# Substitutions in a minibinder against a betaproteobacterial transmembrane protein

The target is a transmembrane protein from Betaproteobacteria, possibly represented here by a single domain.

Target sequence: MFTLPGAGLATYGAEADDALVVEYQLKAAFVYNFAKFVEWPADGGVDATAFTLCIVGELPYHVMQQALAGKRIRGLPLVIRSLNSPAGAEGCQLLFVGAGAGHLSSAPVAAVPVLTVGESGDFLRSGGMINLVRVDNRLRFEIARSTGERAGLKFSSQLLKLATPAGDGP

Starting binder sequence: MTKEEIARELLRKADELERLLEGDGSSMARRAREAIRELREEVAEGKNHERNADIAELLVAYVGGVKLGQ

This is the structural model for those sequences.
């Protein structure tokens, strides 16, 4: 009796894992692209050695890290770090906040120009800037422009034109 | 790649993106089509190739991304 490699494995579980991997590969791609369409204030980009993405939450961190390996933003290497909470976002240019990772309203570095990206239904309401949403089984995004501008960030018109209306004007 | 080669590649990518949007009447597809139209205009003007490549990459994620939960 020959042992069949892979035979009898539960395919539905493997497809769920693959779907999660693809989802966070796509979310990583969006975060990377957002950074190319947002301007940081000159003194807010003072880390001359790296452009840093910080990630908070229970999510497939290594999938996002591998999806972005070797990329550069504004001529700097993109460095990816895991944080325990949004409060540790000092030194980041980007912060991705996974669902259930806590509210930004408790973050002590609100005066620092950090582009915040979330994936939960209340993210913009709790002080976030860009939220990834599922519409018709595709990822879209909504932007709280005024929140980002108060933090010193500028959003390109090309990015704003693709955003889903969030009710946060402009 | 030369500026002409970059432009041709961006136009091929625009063609592919429009093909993916065929028959899609959603508001998202309308935004994507407008952004693709603007990309083609920028490429035809022959300016800002790095920015145009960035726009195309954003549109690939926006239009050609994985349909979640399909």

All structures and binding effects described here were predicted by computation, not measured.

## N52D/L68Q

N52D/L68Q ranked worse than the starting design, the initial reference. In the binder's third helix, L68 had packed against target E23 and R134 and shared a backbone hydrogen bond with N137, whereas glutamine only grazed N137. Position 52 had no stable contact either way. Binder L58 gained target L159, but binder M28 lost target R140.

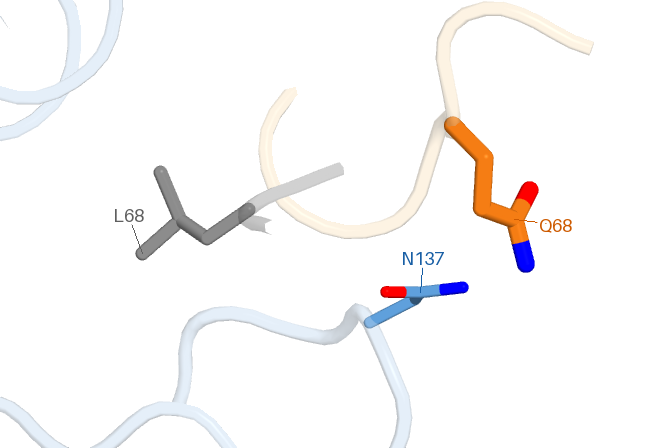
Binder L68Q near target N137, overlaid on the new pose, with the old side chain gray, the new one orange and target residues blue. Only one of the repeated predictions is pictured each time, with dashes for its possible hydrogen bonds; the discussion ignores those that don't recur across predictions.

## R31L/E38M

With R31L/E38M, the binder ranked far worse and could not be placed reliably. In its second helix, R31 had rested on target L162 and E38 had formed a salt bridge with target K161. Methionine cannot supply that charge, a plausible cost.

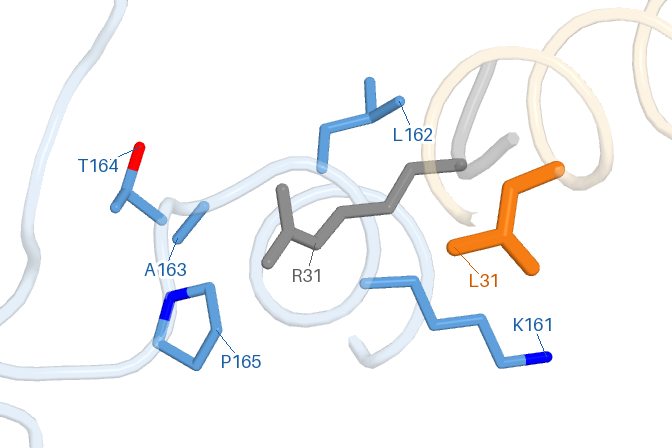
Binder R31L beside target K161 through P165.

## R31Y/L59F

R31Y/L59F also ranked far worse, leaving the binding position uncertain. Binder R31 and L59 had met target L162 from different helices, so the aromatic rings may have crowded it.

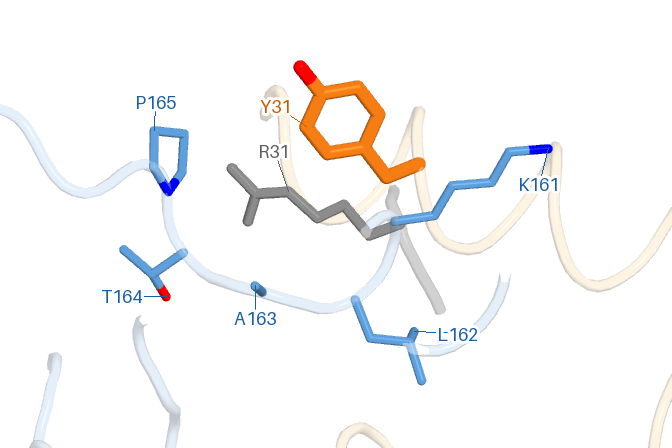
Binder R31Y with target K161 through P165.

## D54S/L68F

The D54S/L68F mutant ranked far worse. Phenylalanine kept the contacts of binder L68 and extended its packing to target N137, R138 and L139. Serine still lay against target K36 and F37 but lacked the salt bridge to K36, and binder R51 lost its hold on both residues. These losses may have outweighed the added packing.

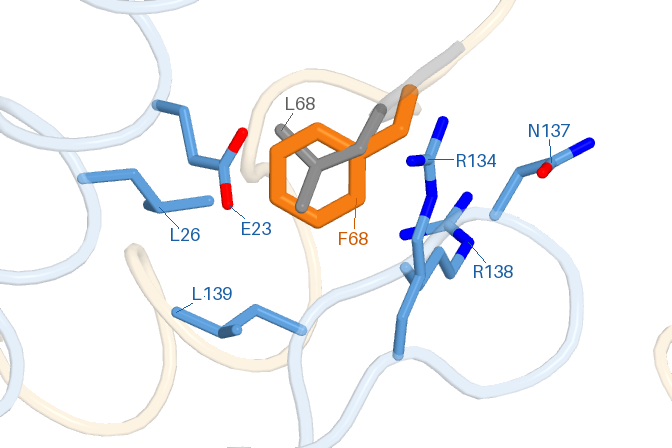
Binder L68F among target E23, L26, R134 and N137 through L139.

## R31Q/L68A

Combining R31Q and L68A gave a far worse ranking. Glutamine merely brushed target K161 through A163, where arginine had packed on L162. The short alanine gave up leucine's contacts and just reached target V22 and L26. A new backbone hydrogen bond from binder G65 to target R134 apparently did not compensate.

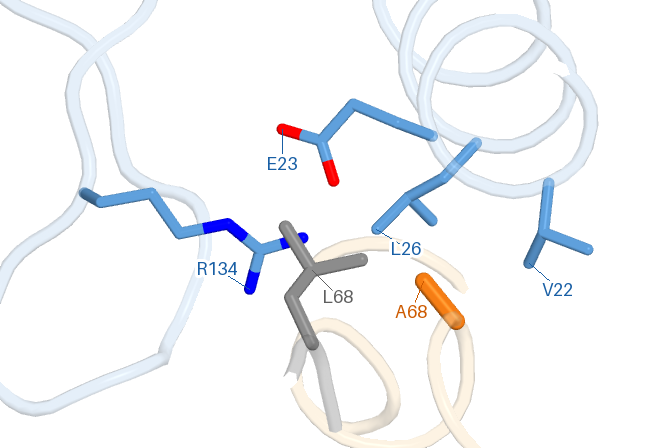
Binder L68A near target V22, E23, L26 and R134, overlaid on the new pose.

## R51Y/E57Y

R51Y/E57Y ranked far worse, with no dependable model of the complex. Binder R51 had packed on target F37 and hydrogen-bonded to Q158 and the K36 backbone, while binder E57 had paired with the charge of K36. Uncharged rings probably could not reproduce this polar network.

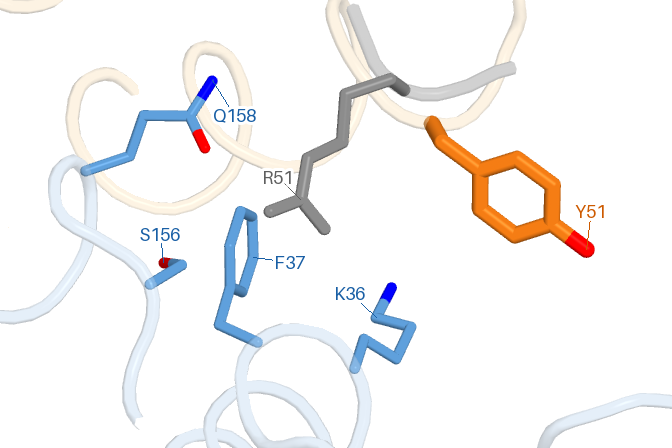
Binder R51Y laid onto the earlier pose, near target K36, F37, S156 and Q158.

## M28K/D54E

For M28K/D54E the ranking was far worse. The binder shifted, neither new residue held a contact, and binder L68 left target E23. Lysine may have been repelled by target R140, where methionine had packed. Glutamate preserved the charge of binder D54 but not its salt bridge to target K36.

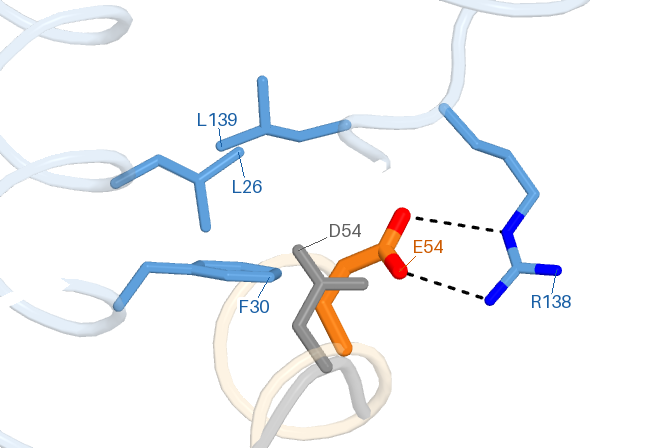
Binder D54E with target L26, F30, R138 and L139, overlaid on the new pose.

## E57D/Y62W

E57D/Y62W came out far worse than the reference. Aspartate retained the salt bridge to target K36. Tryptophan kept tyrosine's packing on target R140, F141 and L162 and added F30, but the hydrogen bonds to R140 and the L162 backbone disappeared, suggesting that ring size was no substitute for them. Binder R31 traded packing on L162 for a hydrogen bond to the target A163 backbone.

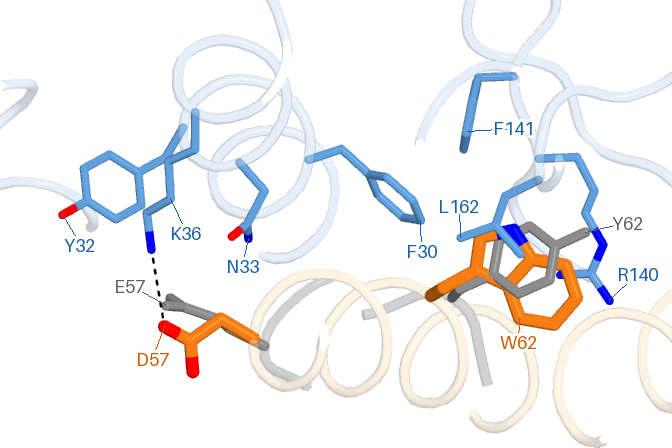
Binder Y62W and E57D amid target F30, Y32, N33, K36, R140, F141 and L162.

## R31I/E57Y

The pairing R31I/E57Y ranked far worse and produced no trustworthy pose. Branched isoleucine replaced the flexible arginine on target L162, and tyrosine removed a charge partner of target K36. Either could have been responsible.

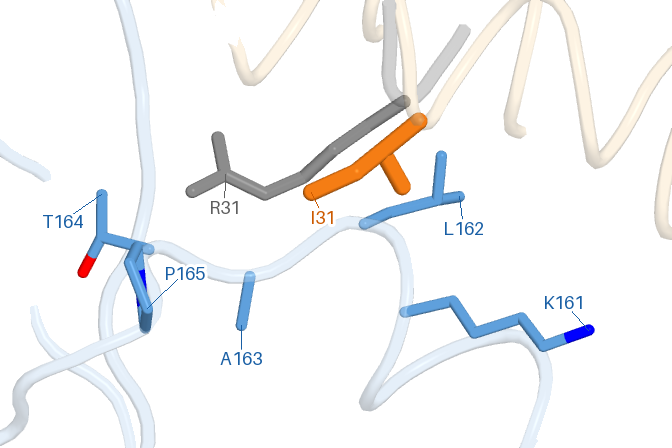
Binder R31I next to target K161 through P165.

## H49P/A61P

H49P/A61P ranked better and became the reference. Binder A61 had packed on target F30, and proline reached A29 as well. Binder Y62 also gained F30, although binder R51 lost its hydrogen bond to target Q158. Position 49 had no lasting contact before or after. Proline often disrupts helices, but its compact nonpolar ring may have suited this hydrophobic patch. An indirect contribution from P49 remained possible.

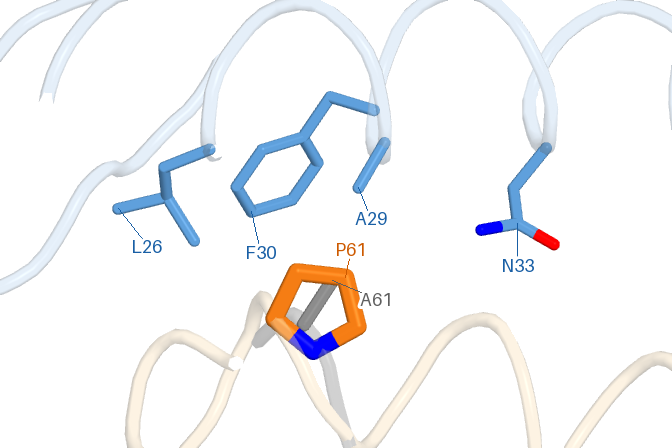
Binder A61P facing target L26, A29, F30 and N33.

## L20M/S27G

Adding L20M/S27G left the ranking about the same, and neither substitution was kept. Binder L20, in the first helix, had only skimmed target R138, while S27, in the second, had hydrogen-bonded to target R140. Neither replacement made steady contact, so these interactions seemed dispensable.

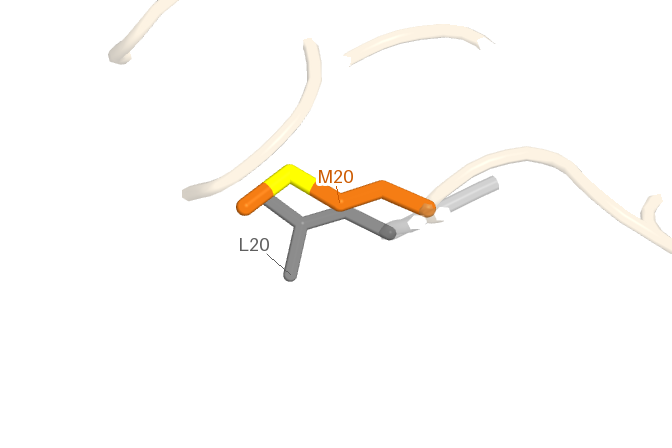
Binder L20M, with no target residue near enough to draw.

## G65A/L68Q

On the proline-containing reference, G65A/L68Q ranked better and was carried forward. Glycine had scarcely reached target L26, whereas alanine, which also favors helices, packed on target F30 and L139. Binder L68 had no stable contact in this reference, but Q68 hydrogen-bonded to target R134 and, through its backbone, to N137. A backbone hydrogen bond to target R138 moved from binder V63 to V66.

L68Q had earlier ranked worse alongside N52D, so its value may have depended on the surrounding residues.

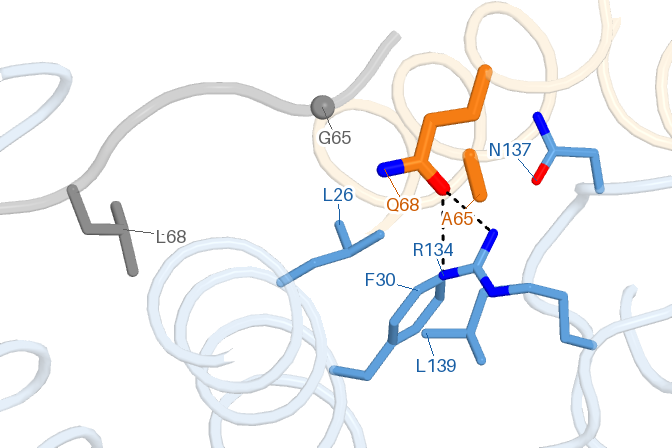
Binder L68Q and G65A with target L26, F30, R134, N137 and L139, overlaid on the new pose.

## L58K/G69A

Against the new reference, L58K/G69A ranked far worse, and its placement was unreliable. Binder L58 had nestled against target N33, F37 and L162, a largely nonpolar site that probably disfavored a charge. Binder G69 had only fleeting contact with the target's D136 to R138 stretch.

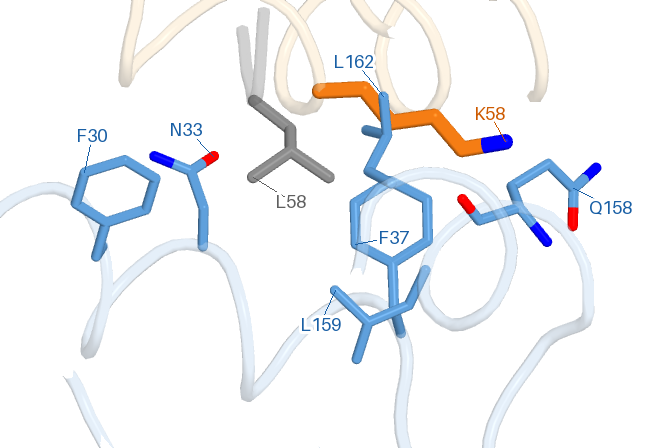
Binder L58K laid onto the earlier pose, near target F30, N33, F37, Q158, L159 and L162.

## A65L/V66K

The ranking of A65L/V66K was worse. Leucine lost alanine's packing on target F30 and L139, position 66 lost its backbone hydrogen bond to target R138, and binder Q68 released target R134 and N137. Extra bulk, or a positive charge near target arginines, may have displaced this end of the helix.

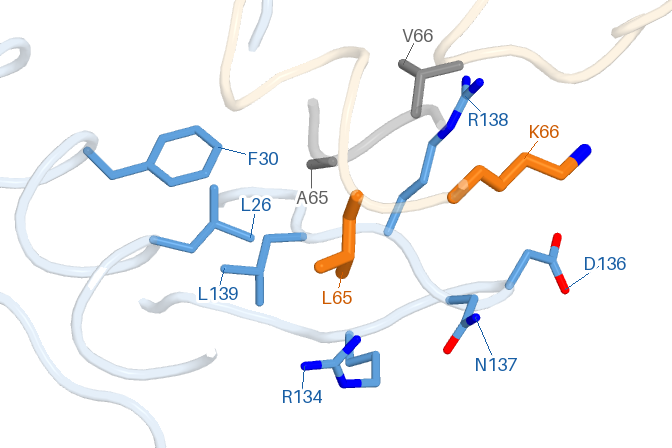
Binder A65L and V66K near target L26, F30, R134 and D136 through L139.

## R31E/A65V

R31E/A65V ranked far worse, without a credible bound arrangement. Glutamate reversed the charge of the residue lying on target L162. Valine, branched and less suited to helices, may have been too bulky for the place alanine had occupied against target F30 and L139.

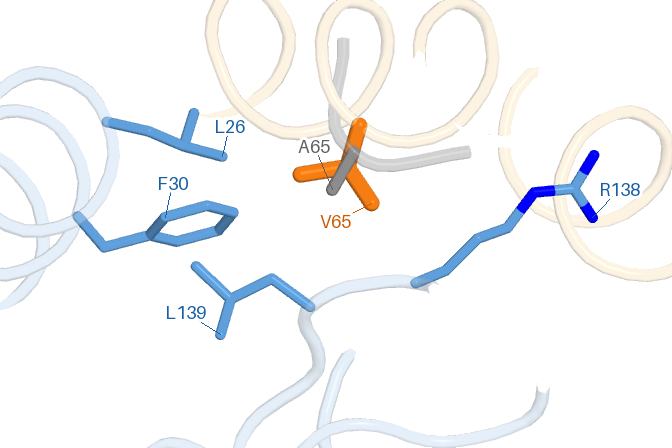
Binder A65V beside target L26, F30, R138 and L139.

## A32L/Q70M

With A32L/Q70M, the ranking was far worse and the pose uncertain. Binder A32 had made only marginal contact with target L162, as had the terminal Q70 with target R138. Such light contacts did not explain the result.

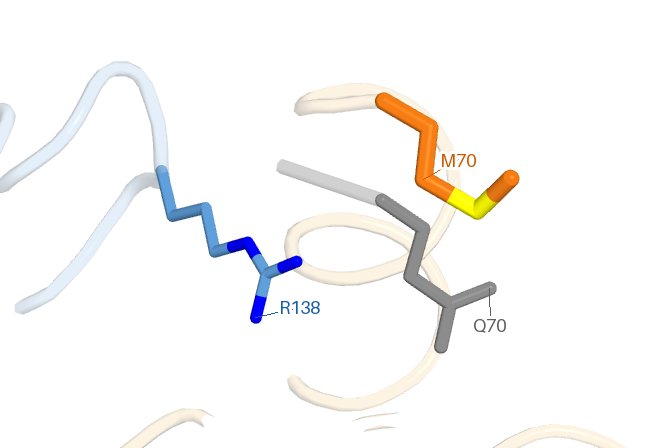
Binder Q70M near target R138.

## L58Q/Q70E

L58Q/Q70E ranked far worse and yielded no reliable complex. Like lysine before it, glutamine put a polar group where leucine had packed on target N33, F37 and L162. That was a likelier cause than the change at the binder's tip, which had hardly reached target R138, though neither was tested alone.

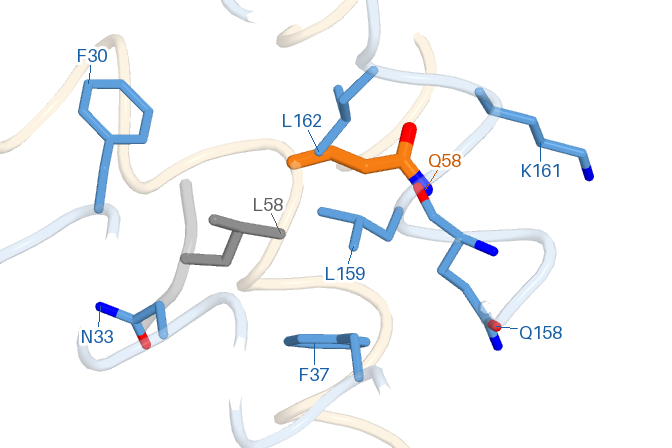
Binder L58Q laid onto the earlier pose, near target F30, N33, F37, Q158, L159, K161 and L162.

## R31K/G69R

The R31K/G69R mutant ranked worse. Lysine preserved the packing on target L162 and added a hydrogen bond to the A163 backbone. Binder R69, however, brought a positive charge close to target R138, which glycine had only brushed, and repulsion may have followed. Binder S26 gained a hydrogen bond to R138, while binder Q68 lost its bond to target N137.

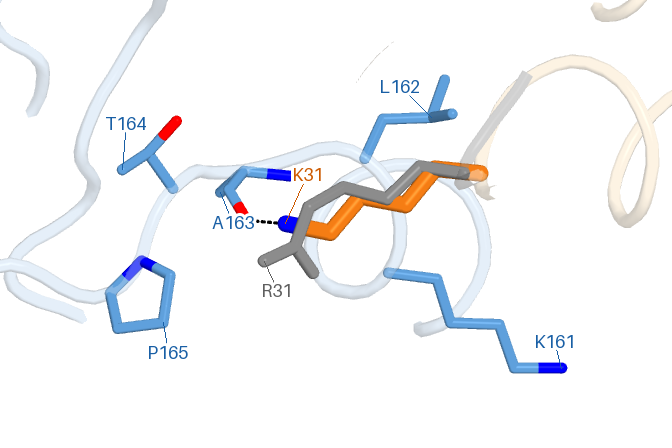
Binder R31K alongside target K161 through P165.

## The final design and what the target favors

The best design carried H49P/A61P/G65A/L68Q. It ranked far better than the start, with a confidently predicted interface.

Final binder sequence: MTKEEIARELLRKADELERLLEGDGSSMARRAREAIRELREEVAEGKNPERNADIAELLVPYVGAVKQGQ

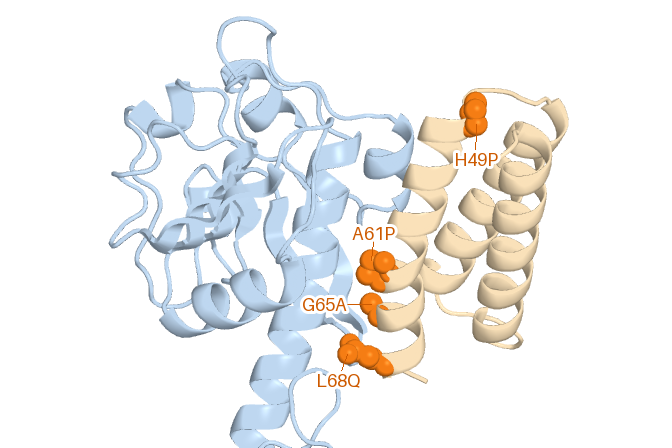
The final complex, with the target pale blue, the binder pale orange and the side chains changed from the start as orange spheres.

The predictions favored a nonpolar face on the binder's third helix, with I55, L58 and L59 covering the patch around target F37 and L162. Binder Y62 added a ring against target F30 and F141 and a hydrogen bond to the L162 backbone. Near target A29, F30 and L139, compact side chains fared best: proline at binder position 61 and alanine at 65.

Around this core, the models favored partners for the target's positive and polar groups. Binder D54, E38 and D24 formed salt bridges with target K36, K161 and R138, respectively. Binder R51 hydrogen-bonded to target Q158 in the final model, while Q68 and the V66 backbone held target R134, N137 and R138. Binder M28 packed on target R138 and R140, and binder R31 on target L162.

The predictions argued against polar residues at binder position 58, larger ones at 65, tryptophan at 62, and added positive charge near target R138 or R140. Every mutant replacing binder R31, D54 or E57 also ranked worse or far worse. Because substitutions always came in pairs, these preferences remain inferences about individual positions.